User: The target is a deoxycytidine deaminase from Pseudomonadota: MLVVSENLKGIAKSFDVCPGSLVEEFSLKILLDRTVRRMRDDALESSPVRYGSRYNPDDFFFPEEQIHDSLMLLPGQNCLACSQHEYFMPPGYFGLVQTKGSLARLFVTATANDGQVEPGYKGKITLELSNLAKFAVSIPSGSEVAQMFVFRCSSNSIVPYNGRYQNAQGPTVASF

The starting design is a 72-residue minibinder: NLEFMRGVVESARLRIKITKEELRKLQDEQRDEGKDNTKAIAKVKREIRRLERRLARLLREEAKLEAEAGNN

Modelled complex:
């Protein structure tokens, strides 16, 4: 059941999900943080990544950097980013992150289809920005690039999330 | 109501547990691997203190609701 309006405000406050200023009528705002990890332009020169196998993320991504004013994405550029704020998904609730419609209409993803925020997750939301357009897109720091819908699970008896990305504090690379 | 408050308290305890596990991981990395986690450890310790103060407040509210339920 989608949690909306006063119920969403109440859940966010009571469980300390996020700051109240981020609570909308039927979703939570996700604002673009300044911390990013850009994909390297020469990543093709490295050996392919085998899904599930250890790899060196530094072969594929630059170190973290701080974007001051805006993130410029040229056609085909990819970037890991994150939310400005931490979120806590209480047990019994599930979050679903979606790219804002205006950004999506510019053919820029804010999530590369991993919008699940499982019960018990705590941390910043990693964002996967890809410019699929044939033109450059500039995204000011602090822009609302995504939103999280919050759903009430059918049961409270759920094993809380305890996965690899728990307590994320910035853009998180894949690990195996 | 009391059932809802009990759920809030349980979630607050879980959040403290998760955050303490993060602290232990940071401390172990610093001790065992020589990583400089000084700033991260300080930040997480401050968060734990905030969360524990919040839990204490929630427990007092829960106890008040339990006392009211027992008077009926």

How does it sit on the target?

Reply: Mostly through its first helix. Binder Phe4, Val8 and Ser11 gather around target Phe15, while binder Leu14, Ile18 and Glu22 lie along nearby loops and a strand. Binder Arg15, with Arg50 and Arg54 from the second helix, makes polar contacts around target Ser14 and Asp16. All structures and binding effects here are computed, not measured, and may be mistaken.

User: Binder Arg54 hydrogen-bonds to the backbone of target Ser14. How does swapping Arg54 to Tyr alter the interaction?

Reply: The predicted interaction is greatly diminished, and no reliable bound arrangement emerges. A rigid ring probably cannot reproduce arginine's flexible reach to that backbone. The start remains the incumbent, the best design so far.

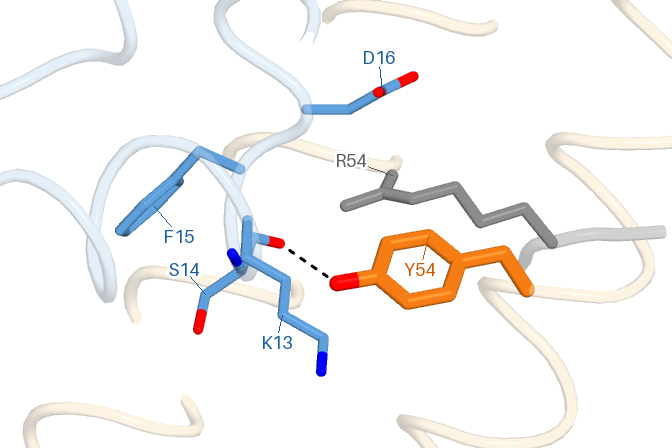
Arg54 to Tyr near target Ser14 and Asp16, with the old side chain gray, the new one orange and target residues blue. In every panel, a dashed line is a polar contact in that particular model; the text follows the consensus of the predictions, so the two can differ.

User: Binder Arg15 forms a salt bridge with target Asp16, hydrogen-bonds to its backbone and rests against target Phe88. What does Arg15 to Ser do to affinity?

Reply: It sharply reduces predicted affinity, leaving the binder's placement uncertain. Serine is uncharged and likely too short for any of those roles.

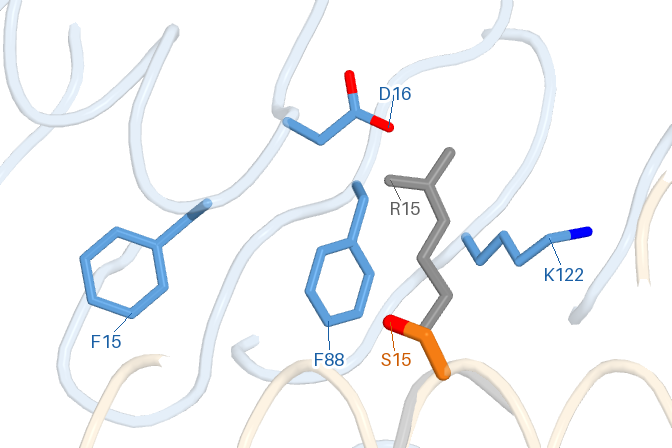
Arg15 to Ser, overlaid on the incumbent's pose, near target Asp16 and Phe88.

User: What is the effect of Arg54 to Leu, at the position that bonds to target Ser14?

Reply: Negative, by prediction. No dependable pose appears. Leucine's side chain cannot donate a hydrogen bond, which again suggests that arginine's polar tip matters.

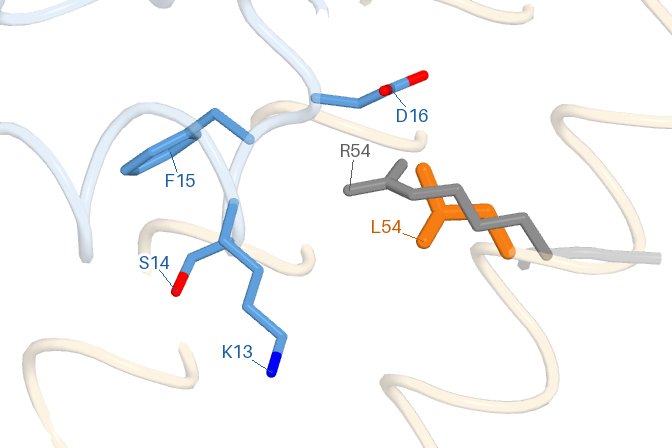
Arg54 to Leu beside target Ser14 and Asp16.

User: Binder Arg50 also pairs with target Asp16. Would binding suffer with Arg50 to Lys?

Reply: No, it is expected to hold about steady. Lysine keeps the charge but makes no persistent target contact, so this salt bridge seems dispensable. The incumbent keeps arginine.

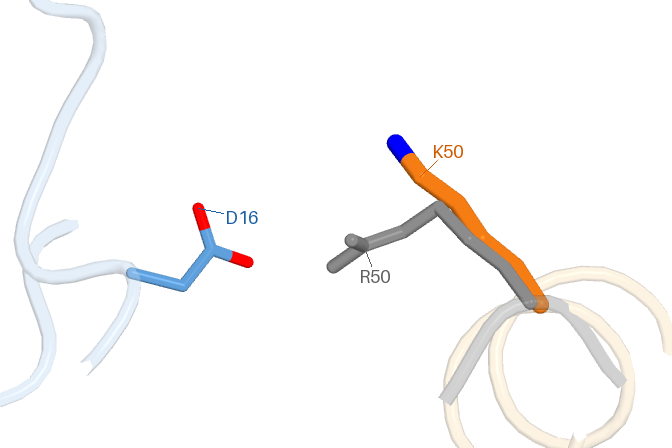
Arg50 to Lys beside target Asp16.

User: Binder Ser11 sits against target Phe15 and Phe88. How does Ser11 to His change the interaction?

Reply: The modelled interaction is much diminished, with no settled placement. A histidine ring may be too bulky for the space beside those aromatics.

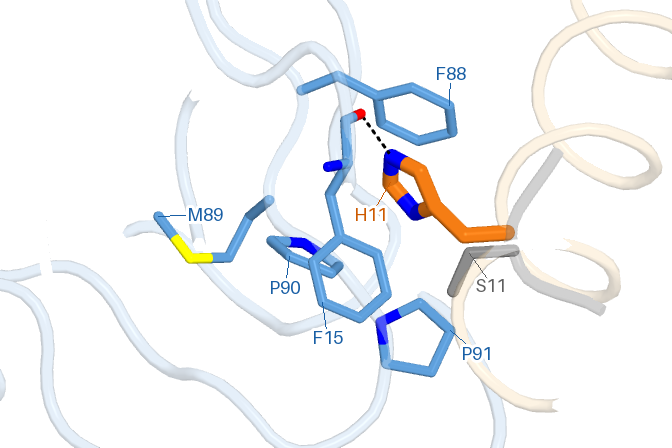
Ser11 to His among target Phe15, Phe88, Pro90 and Pro91.

User: What does Ser11 to Met, facing the same two rings, do to affinity?

Reply: It reduces predicted affinity severely, and the pose is unresolved. Methionine usually suits aromatic neighbours, so size is the likelier problem.

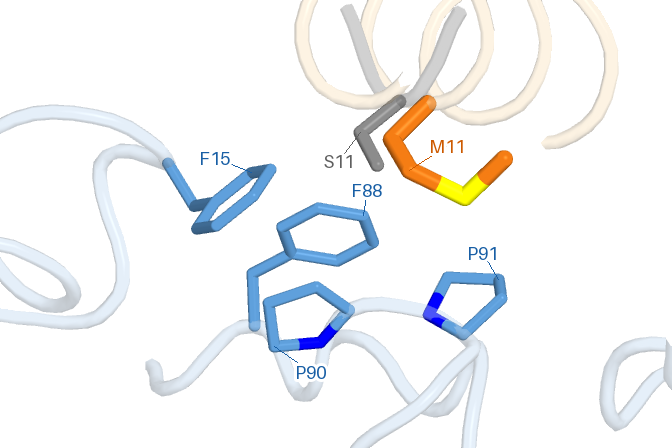
Ser11 to Met near target Phe15 and Phe88.

User: Binder Ile18 leans on target Lys122 and Gln166. What is the effect of Ile18 to Thr?

Reply: Strongly negative in the prediction, without a trustworthy pose. Threonine is branched like isoleucine but smaller and more polar, and probably covers the carbon portions of those side chains poorly.

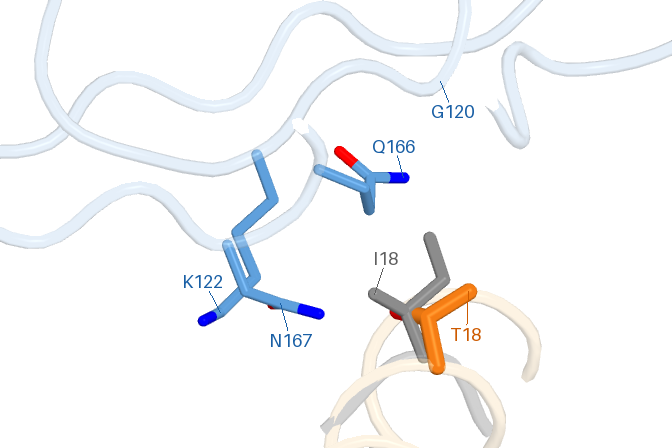
Ile18 to Thr, superimposed on the incumbent's pose, near target Lys122 and Gln166.

User: Would binding suffer with Arg15 to Tyr, replacing the side chain that meets target Asp16 and Phe88?

Reply: Yes, predicted binding suffers, and the placement is unclear. Tyrosine might retain some packing, which would fit a milder loss than with serine, but neither supplies a charge for the aspartate.

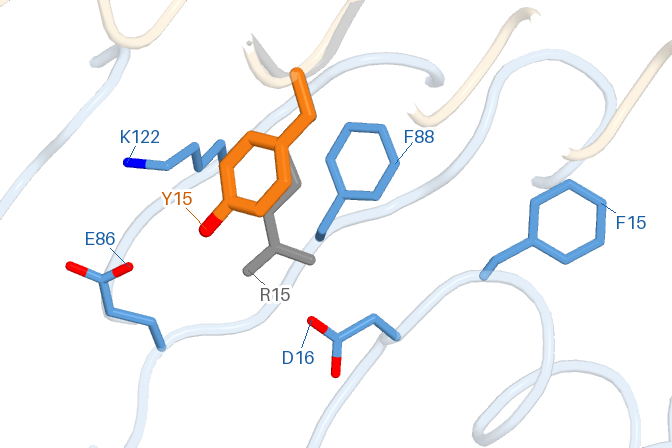
Arg15 to Tyr, laid onto the incumbent's pose, near target Asp16 and Phe88.

User: Binder Phe4 touches Ile11, Ser14 and Phe15 on a target helix. How does Phe4 to Ser alter the interaction?

Reply: It leaves the computed interaction essentially unaltered. Serine makes no lasting contact, suggesting that packing at this end of the binder contributes little. The swap is not carried forward.

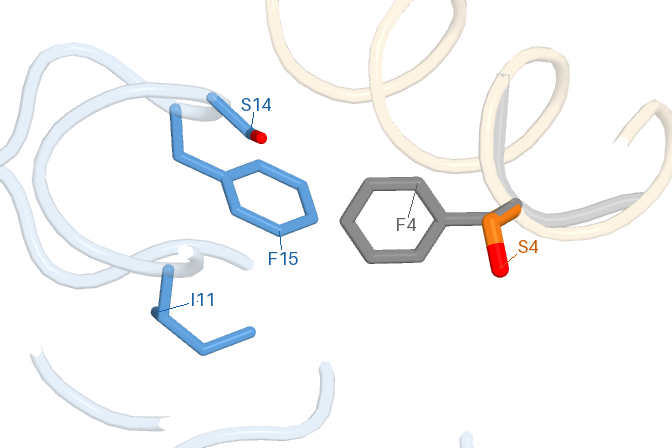
Phe4 to Ser opposite target Ile11, Ser14 and Phe15.

User: Back beside target Phe15 and Phe88, what does Ser11 to Gln do to affinity?

Reply: It reduces predicted affinity, and no convincing complex forms. The loss is smaller than with histidine or methionine, but all three point to limited room.

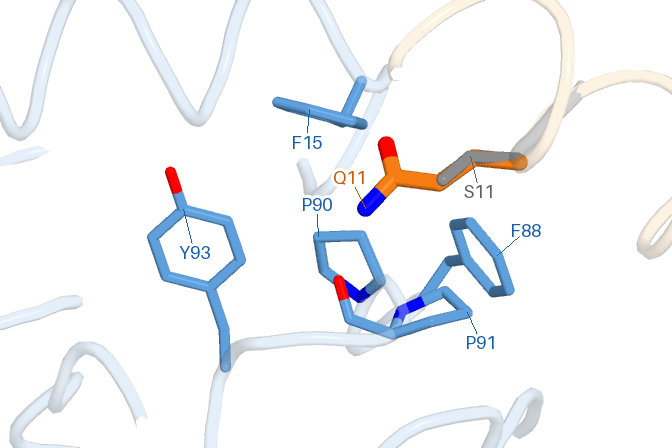
Ser11 to Gln, overlaid on the incumbent's pose, near target Phe15, Phe88 and Tyr93.

User: Binder Glu22 makes a salt bridge with target Lys122 and touches target Asn167. What is the effect of Glu22 to Gln?

Reply: Positive, as modelled. Glutamine hydrogen-bonds to Lys122 and still touches Asn167, which gains a hydrogen bond to the backbone of binder Ile18. A neutral amide may let the helix settle better against this loop, and exposed salt bridges often contribute little. This variant becomes the incumbent.

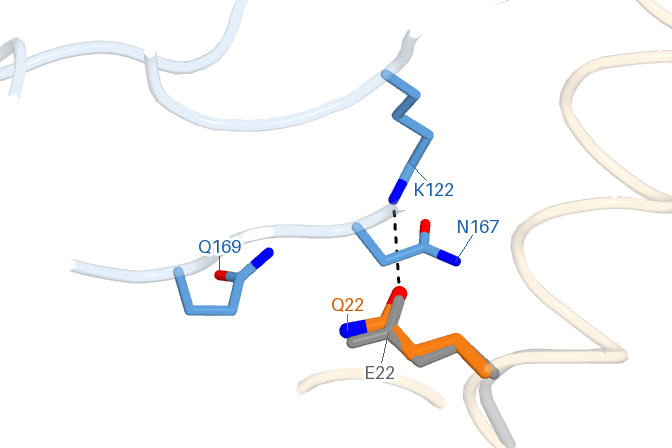
Glu22 to Gln beside target Lys122 and Asn167.

User: With that glutamine contacting target Lys122 and Asn167, would binding suffer from Gln22 to Arg?

Reply: Yes, it is predicted to suffer. Arginine lies against target Asn167 and Gln169 but loses the hydrogen bond to Lys122. Binder Leu14 gains contact with target Phe88, and binder Arg15 with target Lys122, apparently too little to offset the lost bond or the extra positive charge near the lysine. Gln22 stays.

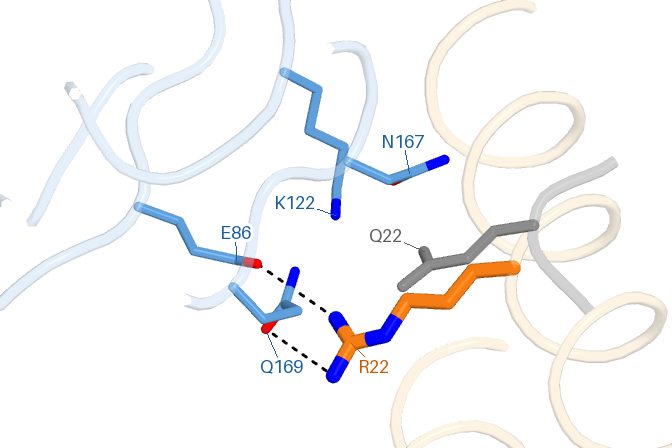
Gln22 to Arg near target Lys122, Asn167 and Gln169.

User: Binder Leu14 rests on target Pro91 and Pro160. How does Leu14 to Pro alter the interaction?

Reply: The predicted interaction is heavily diminished, with no credible pose. Proline lacks the backbone hydrogen a helix needs and probably distorts the main binding helix.

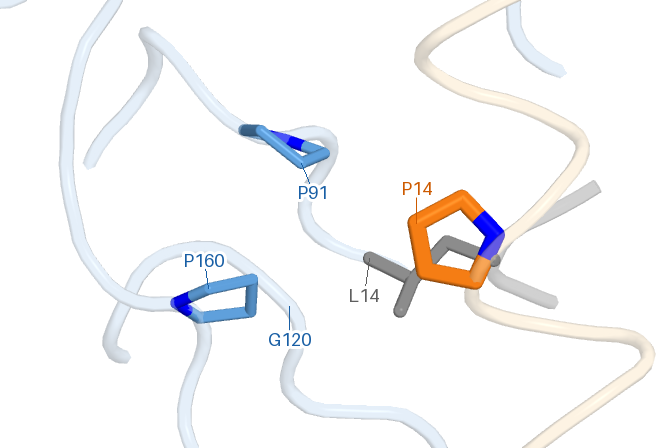
Leu14 to Pro, superimposed on the incumbent's pose, near target Pro91 and Pro160.

User: Binder Ile18 now meets target Lys122 and Gln166 and bonds through its backbone to target Asn167. What does Ile18 to Lys do to affinity?

Reply: It greatly reduces expected affinity, and the binder cannot be placed reliably. The swap likely trades nonpolar packing for repulsion from Lys122.

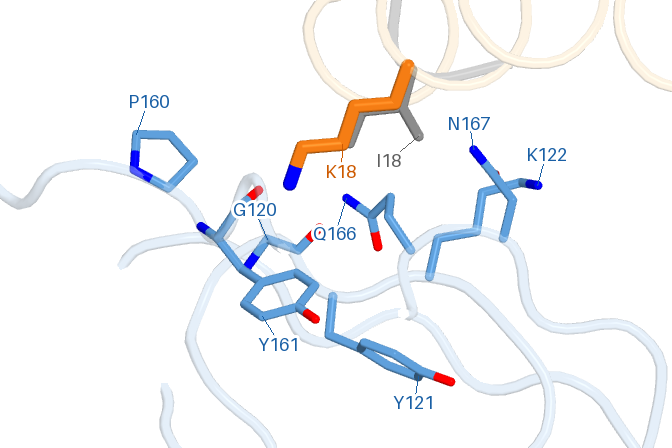
Ile18 to Lys, laid onto the incumbent's pose, near target Lys122, Gln166 and Asn167.

User: What is the effect of Leu14 to Trp, where leucine touches target Pro91 and Pro160?

Reply: Positive, according to the prediction. Tryptophan keeps both prolines, extends to target Phe88, Gly120 and Asn162, and hydrogen-bonds to the Gly120 backbone. Binder Glu21 also gains a hydrogen bond to Asn162. The broad ring seems to fill space that leucine leaves open, while its NH adds a polar anchor. This step gives the new incumbent, with Trp14 and Gln22.

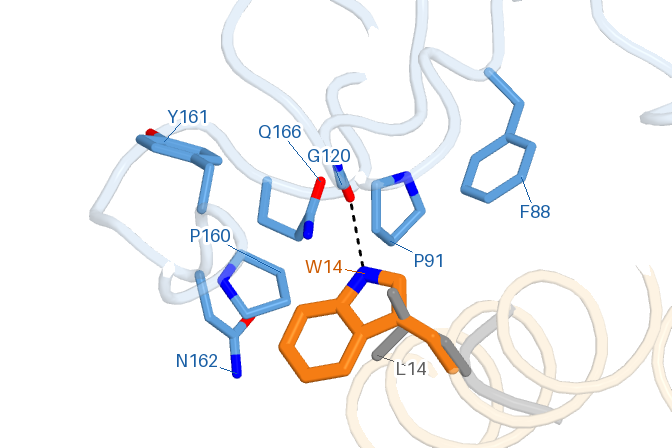
Leu14 to Trp among target Phe88, Pro91, Gly120, Pro160 and Asn162.

User: Would binding suffer with Ile18 to Trp, at the position against target Lys122, Gln166 and Asn167?

Reply: Yes, modelled binding suffers badly, and no clear pose remains. Tryptophan is probably too large here. Taken with threonine and lysine, it suggests a need for a medium-sized nonpolar side chain.

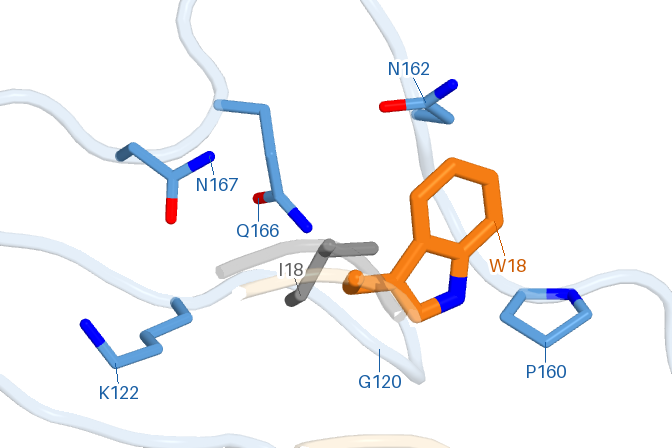
Ile18 to Trp near target Lys122, Gln166 and Asn167.

User: Binder Gly7 only grazes target Phe15. How does Gly7 to Glu alter the interaction?

Reply: The predicted interaction is enhanced. Glutamate lies against Phe15 and forms a salt bridge with target Arg152. Both contacts plausibly help, and replacing glycine may also steady the helix, though this step cannot separate those effects. The swap joins the incumbent.

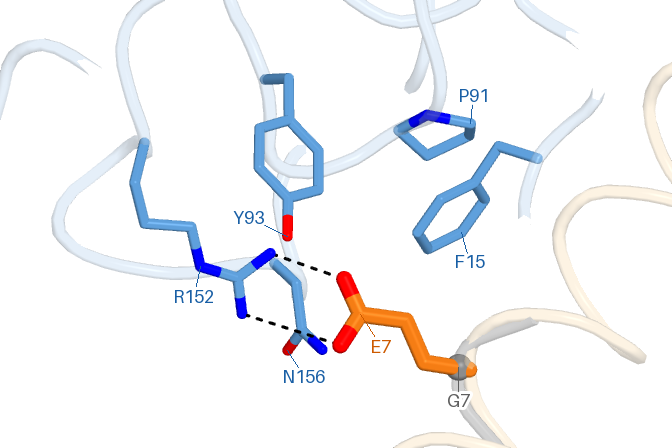
Gly7 to Glu beside target Phe15 and Arg152.

User: Which design is best overall?

Reply: The one combining Gly7 to Glu, Leu14 to Trp and Glu22 to Gln. It is predicted to bind far better than the start, with a confidently modelled interface.

Its sequence is: NLEFMREVVESARWRIKITKEQLRKLQDEQRDEGKDNTKAIAKVKREIRRLERRLARLLREEAKLEAEAGNN

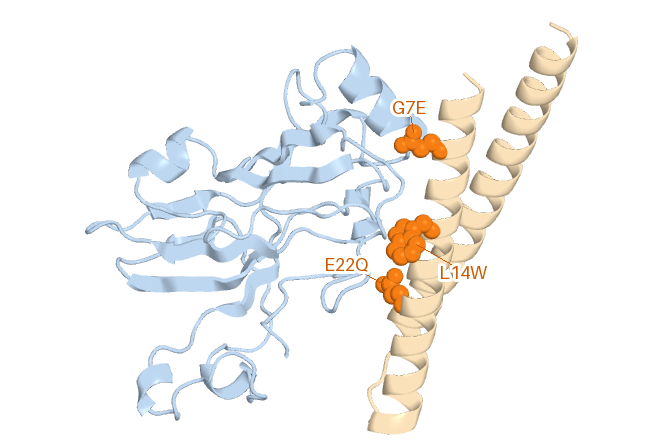
The whole final complex, with the target pale blue, the binder pale orange and side chains that differ from the start as orange spheres.

User: What does this target want from a binder?

Reply: The predictions favor an unbroken helix with carefully sized side chains: a small one at binder position 11 against target Phe15, tryptophan at 14 among target Phe88, Pro91 and Pro160, and isoleucine at 18 against target Lys122 and Gln166.

Around that core, they favor binder Arg15 for target Asp16, binder Arg54 for the backbone of target Ser14, glutamate at 7 for target Arg152, and neutral glutamine at 22 for target Lys122. Binder positions 4 and 50 look more forgiving, though each is judged on a single swap.

They disfavor bulk at 11, proline at 14, a polar, charged or oversized residue at 18, arginine in place of glutamine at 22, and losing the arginine at either 15 or 54.